Designing a minibinder against a bacterial DUF4286 family protein

The target is a bacterial protein of the DUF4286 family, and the sequence used here may be just one domain of it.

Target: MDKETRGLMLNMATVDPAHEDEFNRWYHDEHIPDVRERFPQITRVRRYRATDGQEPRYLVVYEYDVSDEDELNRLISADHPMRKELWRLYDEAVGSFAQRTRRAFWQVYP

The site combines strands with neighboring loops and helices, offering exposed backbone, a tryptophan and charges of both signs. The 64-residue binder meets it with two helices and their connecting loop.

Starting binder: SLSSSEEPARQERIRQLLNVIAGAKRQLPDAIQYGGIAVSEEEIAQMRRNIAKHEAELREVEAQ

Backbone model:
Amino acid sequence: MDKETRGLMLNMATVDPAHEDEFNRWYHDEHIPDVRERFPQITRVRRYRATDGQEPRYLVVYEYDVSDEDELNRLISADHPMRKELWRLYDEAVGSFAQRTRRAFWQVYP
Amino acid sequence: SLSSSEEPARQERIRQLLNVIAGAKRQLPDAIQYGGIAVSEEEIAQMRRNIAKHEAELREVEAQ
Repeated sequence: MDKETRGLMLNMATVDPAHEDEFNRWYHDEHIPDVRERFPQITRVRRYRATDGQEPRYLVVYEYDVSDEDELNRLISADHPMRKELWRLYDEAVGSFAQRTRRAFWQVYP
Repeated sequence: SLSSSEEPARQERIRQLLNVIAGAKRQLPDAIQYGGIAVSEEEIAQMRRNIAKHEAELREVEAQ
């Protein structure tokens, strides 16, 4: 059953290839579960690799079930206590060889 | 540079480092533009440190 998920957050990451397997294992085994536990509004996570060999090479798409853009922005804010905790974990685990940007979008079509 | 049996690995690492540095440099302006909301100053500082670290490693690998 599809939920109405109008919010989208995209993370794009540059990763040192020397640590790519470590990054992927940690991301799938630890990070995504940690994110979903803290943000139950997330309805779907899909992770993609760029096909053109260019960095940033990885994209993660998080779909959010939230009522409006203000709520989405509160959840994705770098000041959010859960985001601060997730950043600390990210930096400790992979921060020496990966970094990311994050941007939120609101569905306008359909 | 006299270790020719190791040259393919060295060249591959140079290519990797150039790509990682370029990728981080492409991301940095976007992170700054949208910073203070979704990307913290601490995250931006970490990006700058990684660029500097990879640039230093590139110089070392090139000097081999």

All structures and effects on binding described here come from computation, not experiment. Each mutant is built on the best design so far, the incumbent, and compared with it. Substitutions are always in the binder.

The first mutant is N19T/N50F. N19, in helix 1, hydrogen bonds to the target's G53 backbone, and N50, in helix 2, to its G95 backbone and Q99. Predicted affinity is about the same, so the starting design stays. T19 only grazes the target, while F50 rests against target T14, F97, A98 and Q99. The new packing may offset the lost hydrogen bonds.

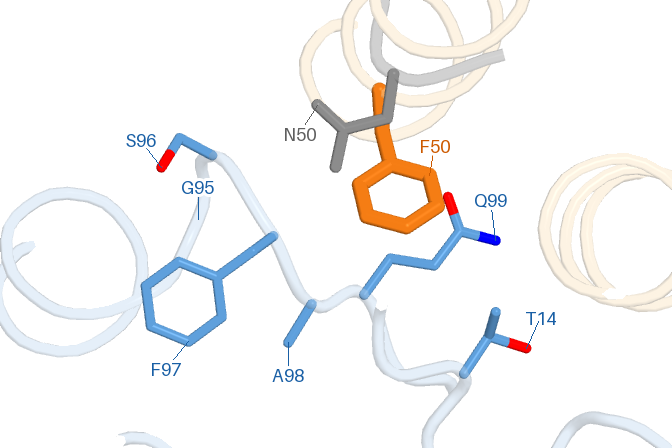
N50F beside target T14 and G95 to Q99, with the old side chain gray, the new one orange and target residues blue. The close-ups each come from a single predicted structure, whose polar contacts are dashed; some don't hold up in repeat predictions, and the text doesn't count them.

Next is I37V/E43R. Loop residue I37 makes a backbone hydrogen bond with target A78, while E43, in helix 2, lies against target W87 and forms a salt bridge with target R102. This is a much poorer predicted binder. V37 shifts to target I76, R43 pairs with target D91, and the loop loses its backbone bonds. A positive charge probably sits badly near the target's arginines, even with an acid to pair with.

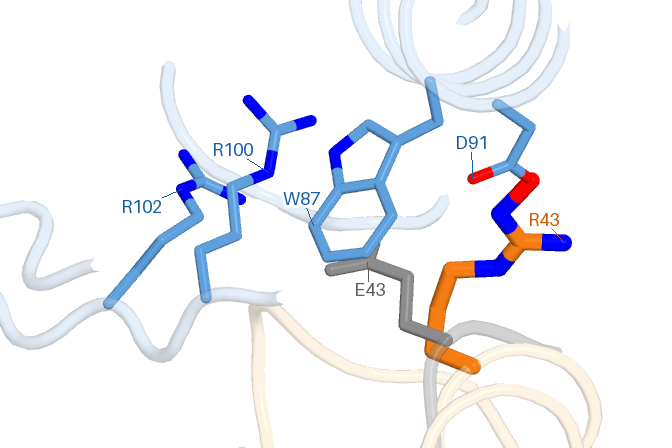
E43R with target W87, D91, R100 and R102.

A31S/E43L changes a helix 1 alanine that just brushes target T101, along with the glutamate that meets target W87 and R102. Predicted affinity is far lower. S31 has no stable partner, L43 hardly reaches target R100, and the loop's backbone bonds go again. Leucine cannot form a salt bridge, which suggests that avoiding a positive charge here is not enough.

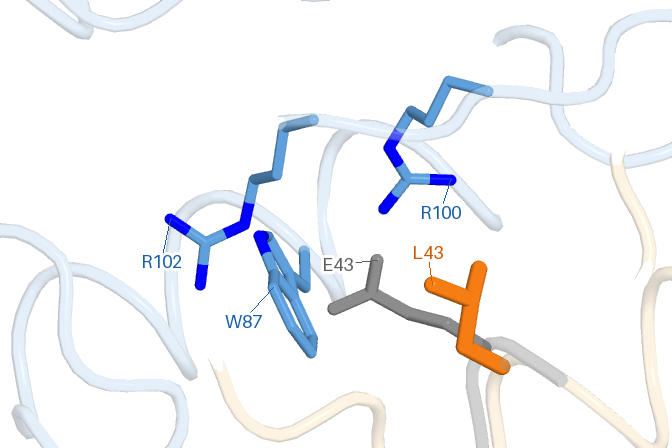
E43L with target W87, R100 and R102.

In R26Y/E43K, helix 1 gives up an arginine that hydrogen bonds to the target's E55 backbone, and lysine replaces the glutamate paired with target R102. The combination is computed to be strongly unfavorable. Y26 only skims target P56. K43 reaches target D91 but sits close to target R100, so repulsion is a plausible contributor.

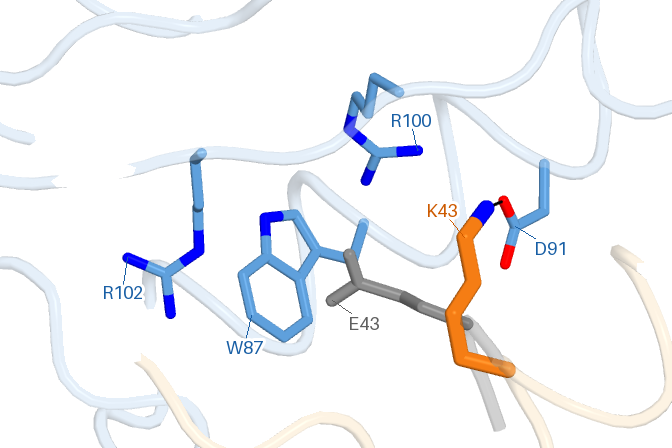
E43K with target W87, D91, R100 and R102.

G23N/E43T alters a helix 1 glycine lightly touching target T14, E55 and P56, plus E43 beside target W87 and R102. Predicted affinity drops sharply, and the mutant cannot be placed on the target with confidence. Asparagine might crowd the interface, and threonine is short and uncharged, but there are no reliable contacts to check either idea against.

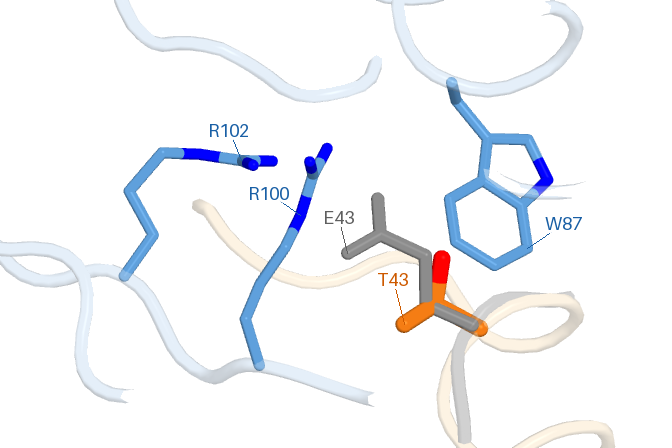
E43T, laid onto the earlier design's pose, with target W87, R100 and R102.

With V20L/Q46E, the residues replaced are a helix 1 valine resting on target T14 and a helix 2 glutamine bonded to the target's G95 and A98 backbone. The result is a poorer predicted binder. L20 moves toward target D16, P17 and E55, while E46 loses the hydrogen bonds and approaches target D91. Glutamate cannot donate to backbone carbonyls as glutamine can, and the neighboring acid likely adds a cost.

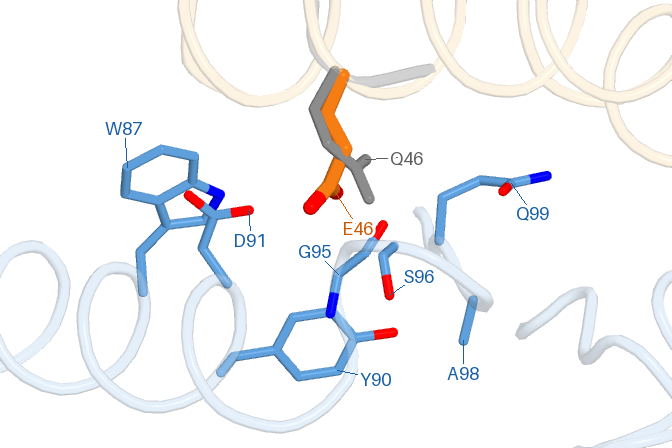
Q46E with target W87, Y90, D91, G95, S96, A98 and Q99.

N19T/I37P changes the asparagine bonded to target G53 and the loop residue whose backbone meets target A78. Predicted affinity is higher, and this becomes the incumbent. T19 lies against target E55, P37 keeps the backbone bond, and binder A24 now touches target Q99. Proline may hold the loop in a suitable shape, although its effect cannot be separated from that of N19T.

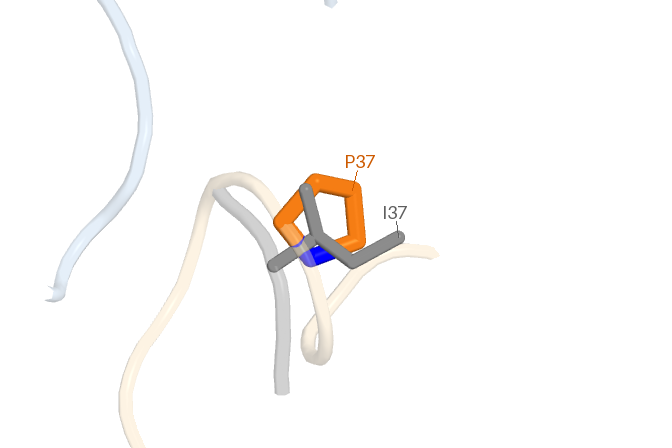
I37P, with no target residue close enough to be drawn.

Then comes Q27T/E43L. In the incumbent, Q27 of helix 1 hydrogen bonds to target M12, T14 and T101, and E43 pairs with target R100 and R102. This mutant is a far poorer predicted binder. T27 merely leans on target T101, and L43 on target R100. Threonine seems too short to reproduce the glutamine's network, and the salt bridges vanish at the same time.

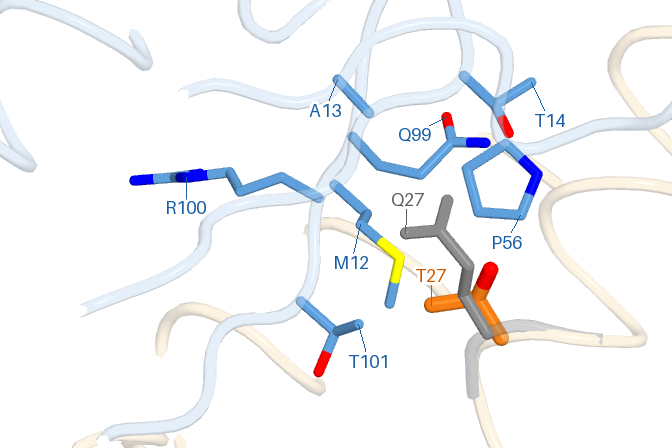
Q27T with target M12, A13, T14, P56, Q99, R100 and T101.

R26K/K53E replaces the arginine bonded to the target's E55 backbone and a helix 2 lysine bonded to its S96 backbone. Predicted affinity hardly moves, and the incumbent stays. K26 preserves the hydrogen bond, as another long donor can, while E53 makes no lasting contact. The bond from K53 therefore looks dispensable.

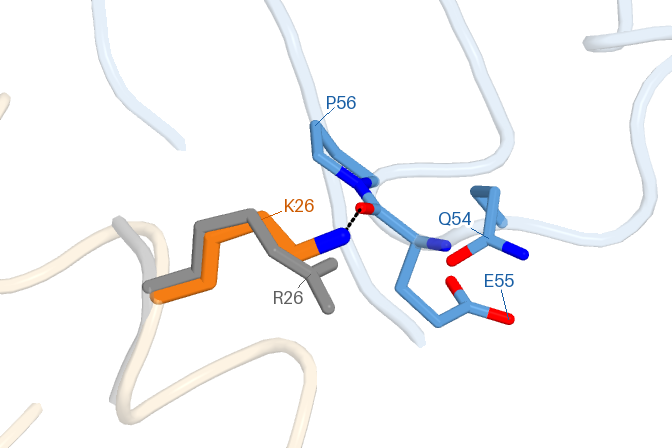
R26K with target Q54, E55 and P56.

A31S/E42Y involves the alanine at the edge of target T101 and a helix 2 glutamate that lies on target W87, near target D91. The pair is computed to be unfavorable. S31 still brushes T101 and Y42 still meets W87, so the contacts do not explain the loss.

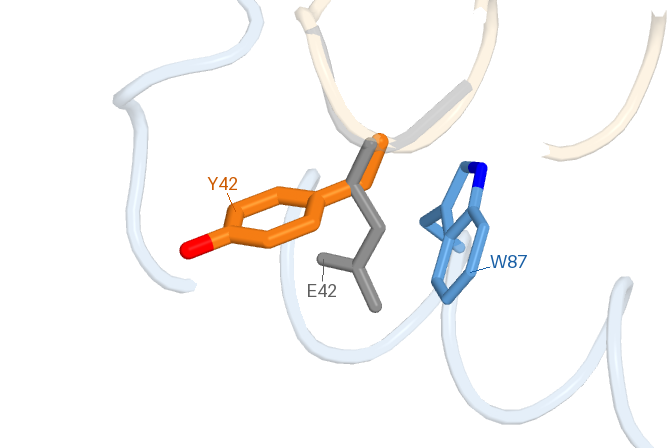
E42Y with target W87.

In Q33R/N50F, Q33 of helix 1 has no stable target partner, while N50 hydrogen bonds to target G95, A98 and Q99. This is a better predicted binder and takes over as incumbent. R33 also stays clear of the target, and F50 covers target T14, F97, A98 and Q99. Binder A24 and Q27 gain hydrogen bonds to target Q99, and binder H54 gains one to target D16. The ring may help seat both helices, but N50F gave no net gain alongside N19T earlier, so the background or Q33R may matter too.

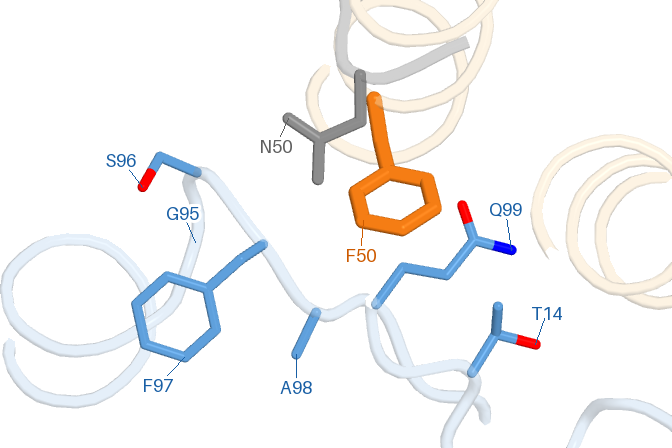
N50F with target T14 and G95 to Q99.

P29E/E41K changes one residue in each helix, neither in steady contact with the target. Predicted affinity is higher, making this the new incumbent. E29 and K41 make no steady contacts either, and the interface shifts only modestly. Removing a proline could stabilize helix 1, and the new charges could help within the binder, but the contacts do not account for the gain.

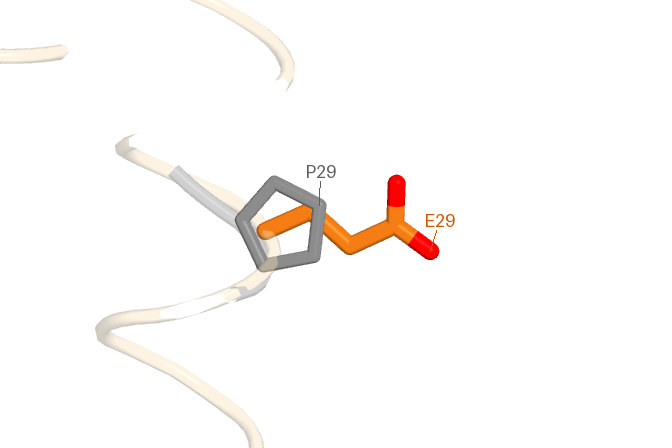
P29E, with no target residue near enough to be drawn.

A38S/E43F alters the loop alanine whose backbone bonds to target R102 and the glutamate now paired with target R100. Predicted affinity is lower. S38 adds a hydrogen bond to the target's R102 backbone and F43 lies against target W87 and R100, but the salt bridge and binder Q46's backbone bonds disappear. The new contacts apparently do not make up for those losses.

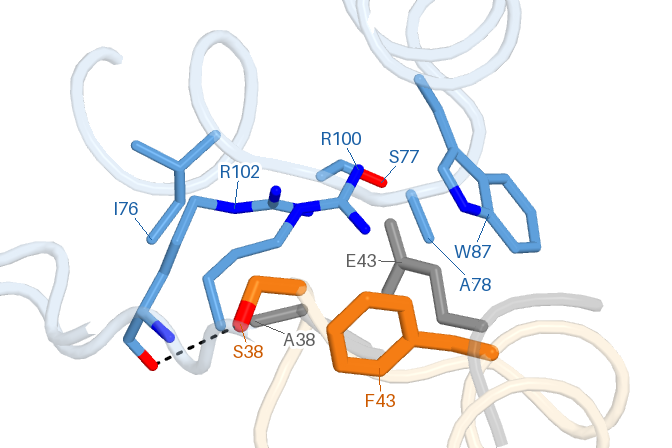
A38S and E43F with target I76, S77, A78, W87, R100 and R102.

For A24V/Q46N, the starting contacts are a hydrogen bond from A24's backbone to target Q99, and those from Q46 to the target's G95 and A98 backbone. The mutant is a poorer predicted binder. V24 presses on target T14 and Q99, binder F50 loses touch with that threonine, and N46 turns to target D91. Valine may crowd the ring, while asparagine probably falls short of the backbone.

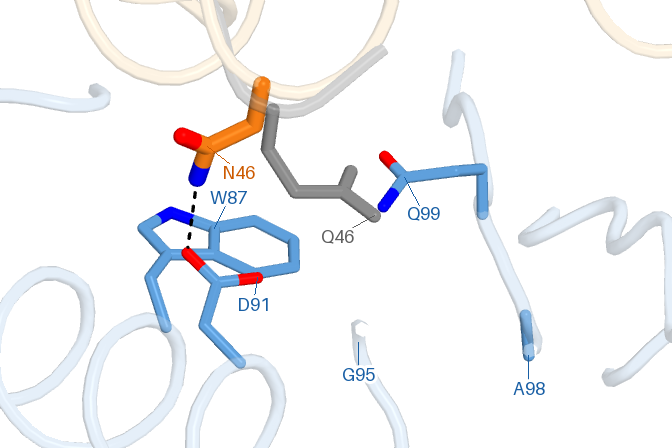
Q46N with target W87, D91, G95, A98 and Q99.

T19R/G23A replaces a threonine now resting on target Q54 and the glycine grazing target T14 and E55. The pair is computed to be roughly neutral and is not kept. R19 comes near the positive target R57, A23 settles against target E55, and binder R26 loses its hydrogen bond. Small gains and losses may cancel.

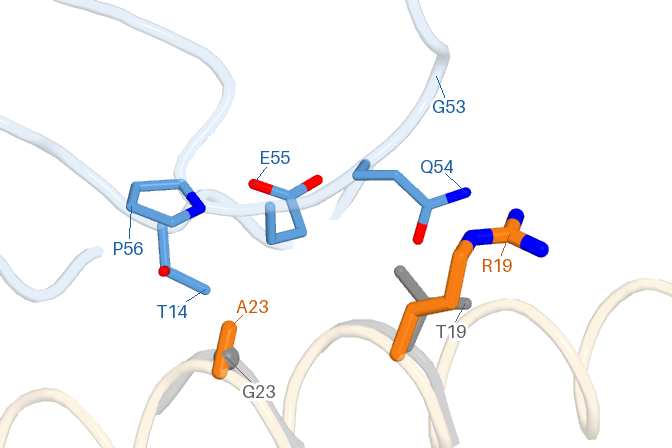
T19R and G23A with target T14, G53, Q54, E55 and P56.

A24T/E42D changes the alanine bonded to target Q99 and the glutamate lying on target W87. Predicted affinity falls. D42 still touches W87, but T24 contacts Q99 without the hydrogen bond, and binder F50 again leaves target T14. The resemblance to A24V suggests that a branched side chain fits poorly here, though E42D may contribute.

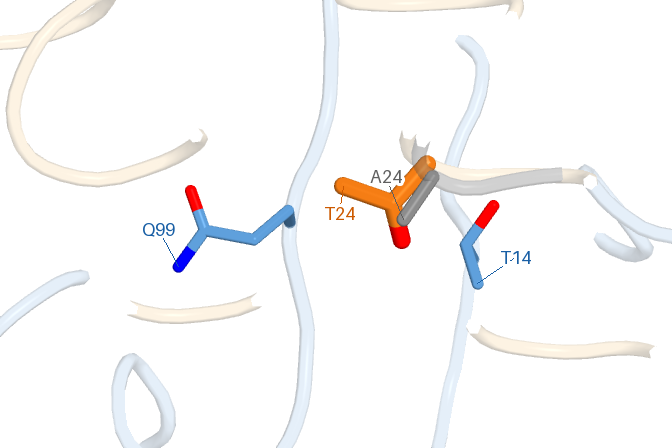
A24T with target T14 and Q99.

R26K/E43Y swaps the arginine bonded to target E55 and the glutamate that meets target W87 and R100. This is computed to be highly unfavorable. K26 has no stable contact this time, Y43 keeps only the packing against W87, and binder Q46 loses its backbone bonds. Since R26K was tolerated earlier, the missing acid is the likelier cause.

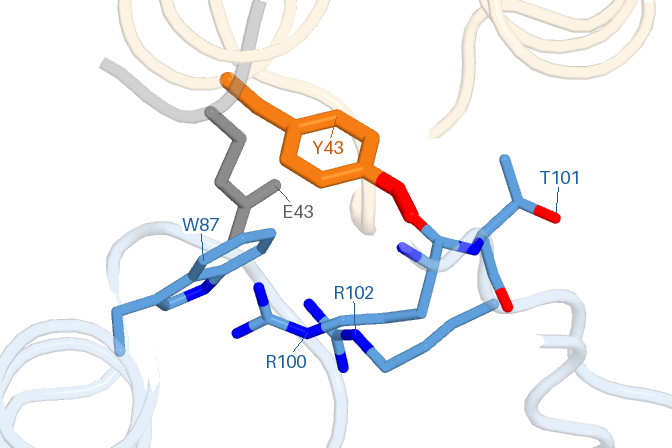
E43Y with target W87, R100, T101 and R102.

The best design overall is the incumbent carrying N19T/P29E/Q33R/I37P/E41K/N50F. It is a far better predicted binder than the start, and its interface is modelled with confidence.

Final binder: SLSSSEEPARQERIRQLLTVIAGAKRQLEDAIRYGGPAVSKEEIAQMRRFIAKHEAELREVEAQ

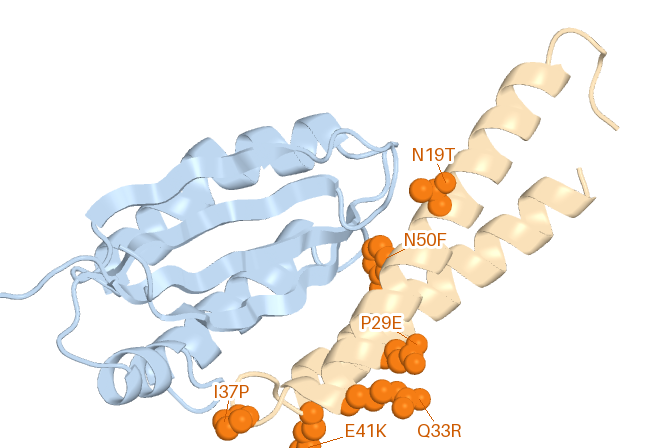
The final complex, with the target pale blue, the binder pale orange and side chains that differ from the start as orange spheres.

The predictions most consistently favor a glutamate at binder position 43, lying against target W87 and pairing with target R100 or R102. Every mutant with a basic, aliphatic, aromatic or small polar residue there has lower predicted affinity, although each also carries a second substitution. They also favor glutamines at binder positions 27 and 46, long enough to hydrogen bond to the target's strands and its backbone around G95 and A98. Shorter side chains at either position are best avoided, as is an acid at 46, near target D91.

Between the helices, the favored arrangement is a phenylalanine at binder position 50 over target T14 and F97 to Q99, with a small alanine at 24 and no branched residue to crowd it. The binder's loop should keep its backbone bonds to target A78 and R102, which proline at 37 and alanine at 38 allow. With less certainty, the predictions favor keeping binder V20 and E42 and having no proline within helix 1, while binder positions 19 and 53 look more forgiving.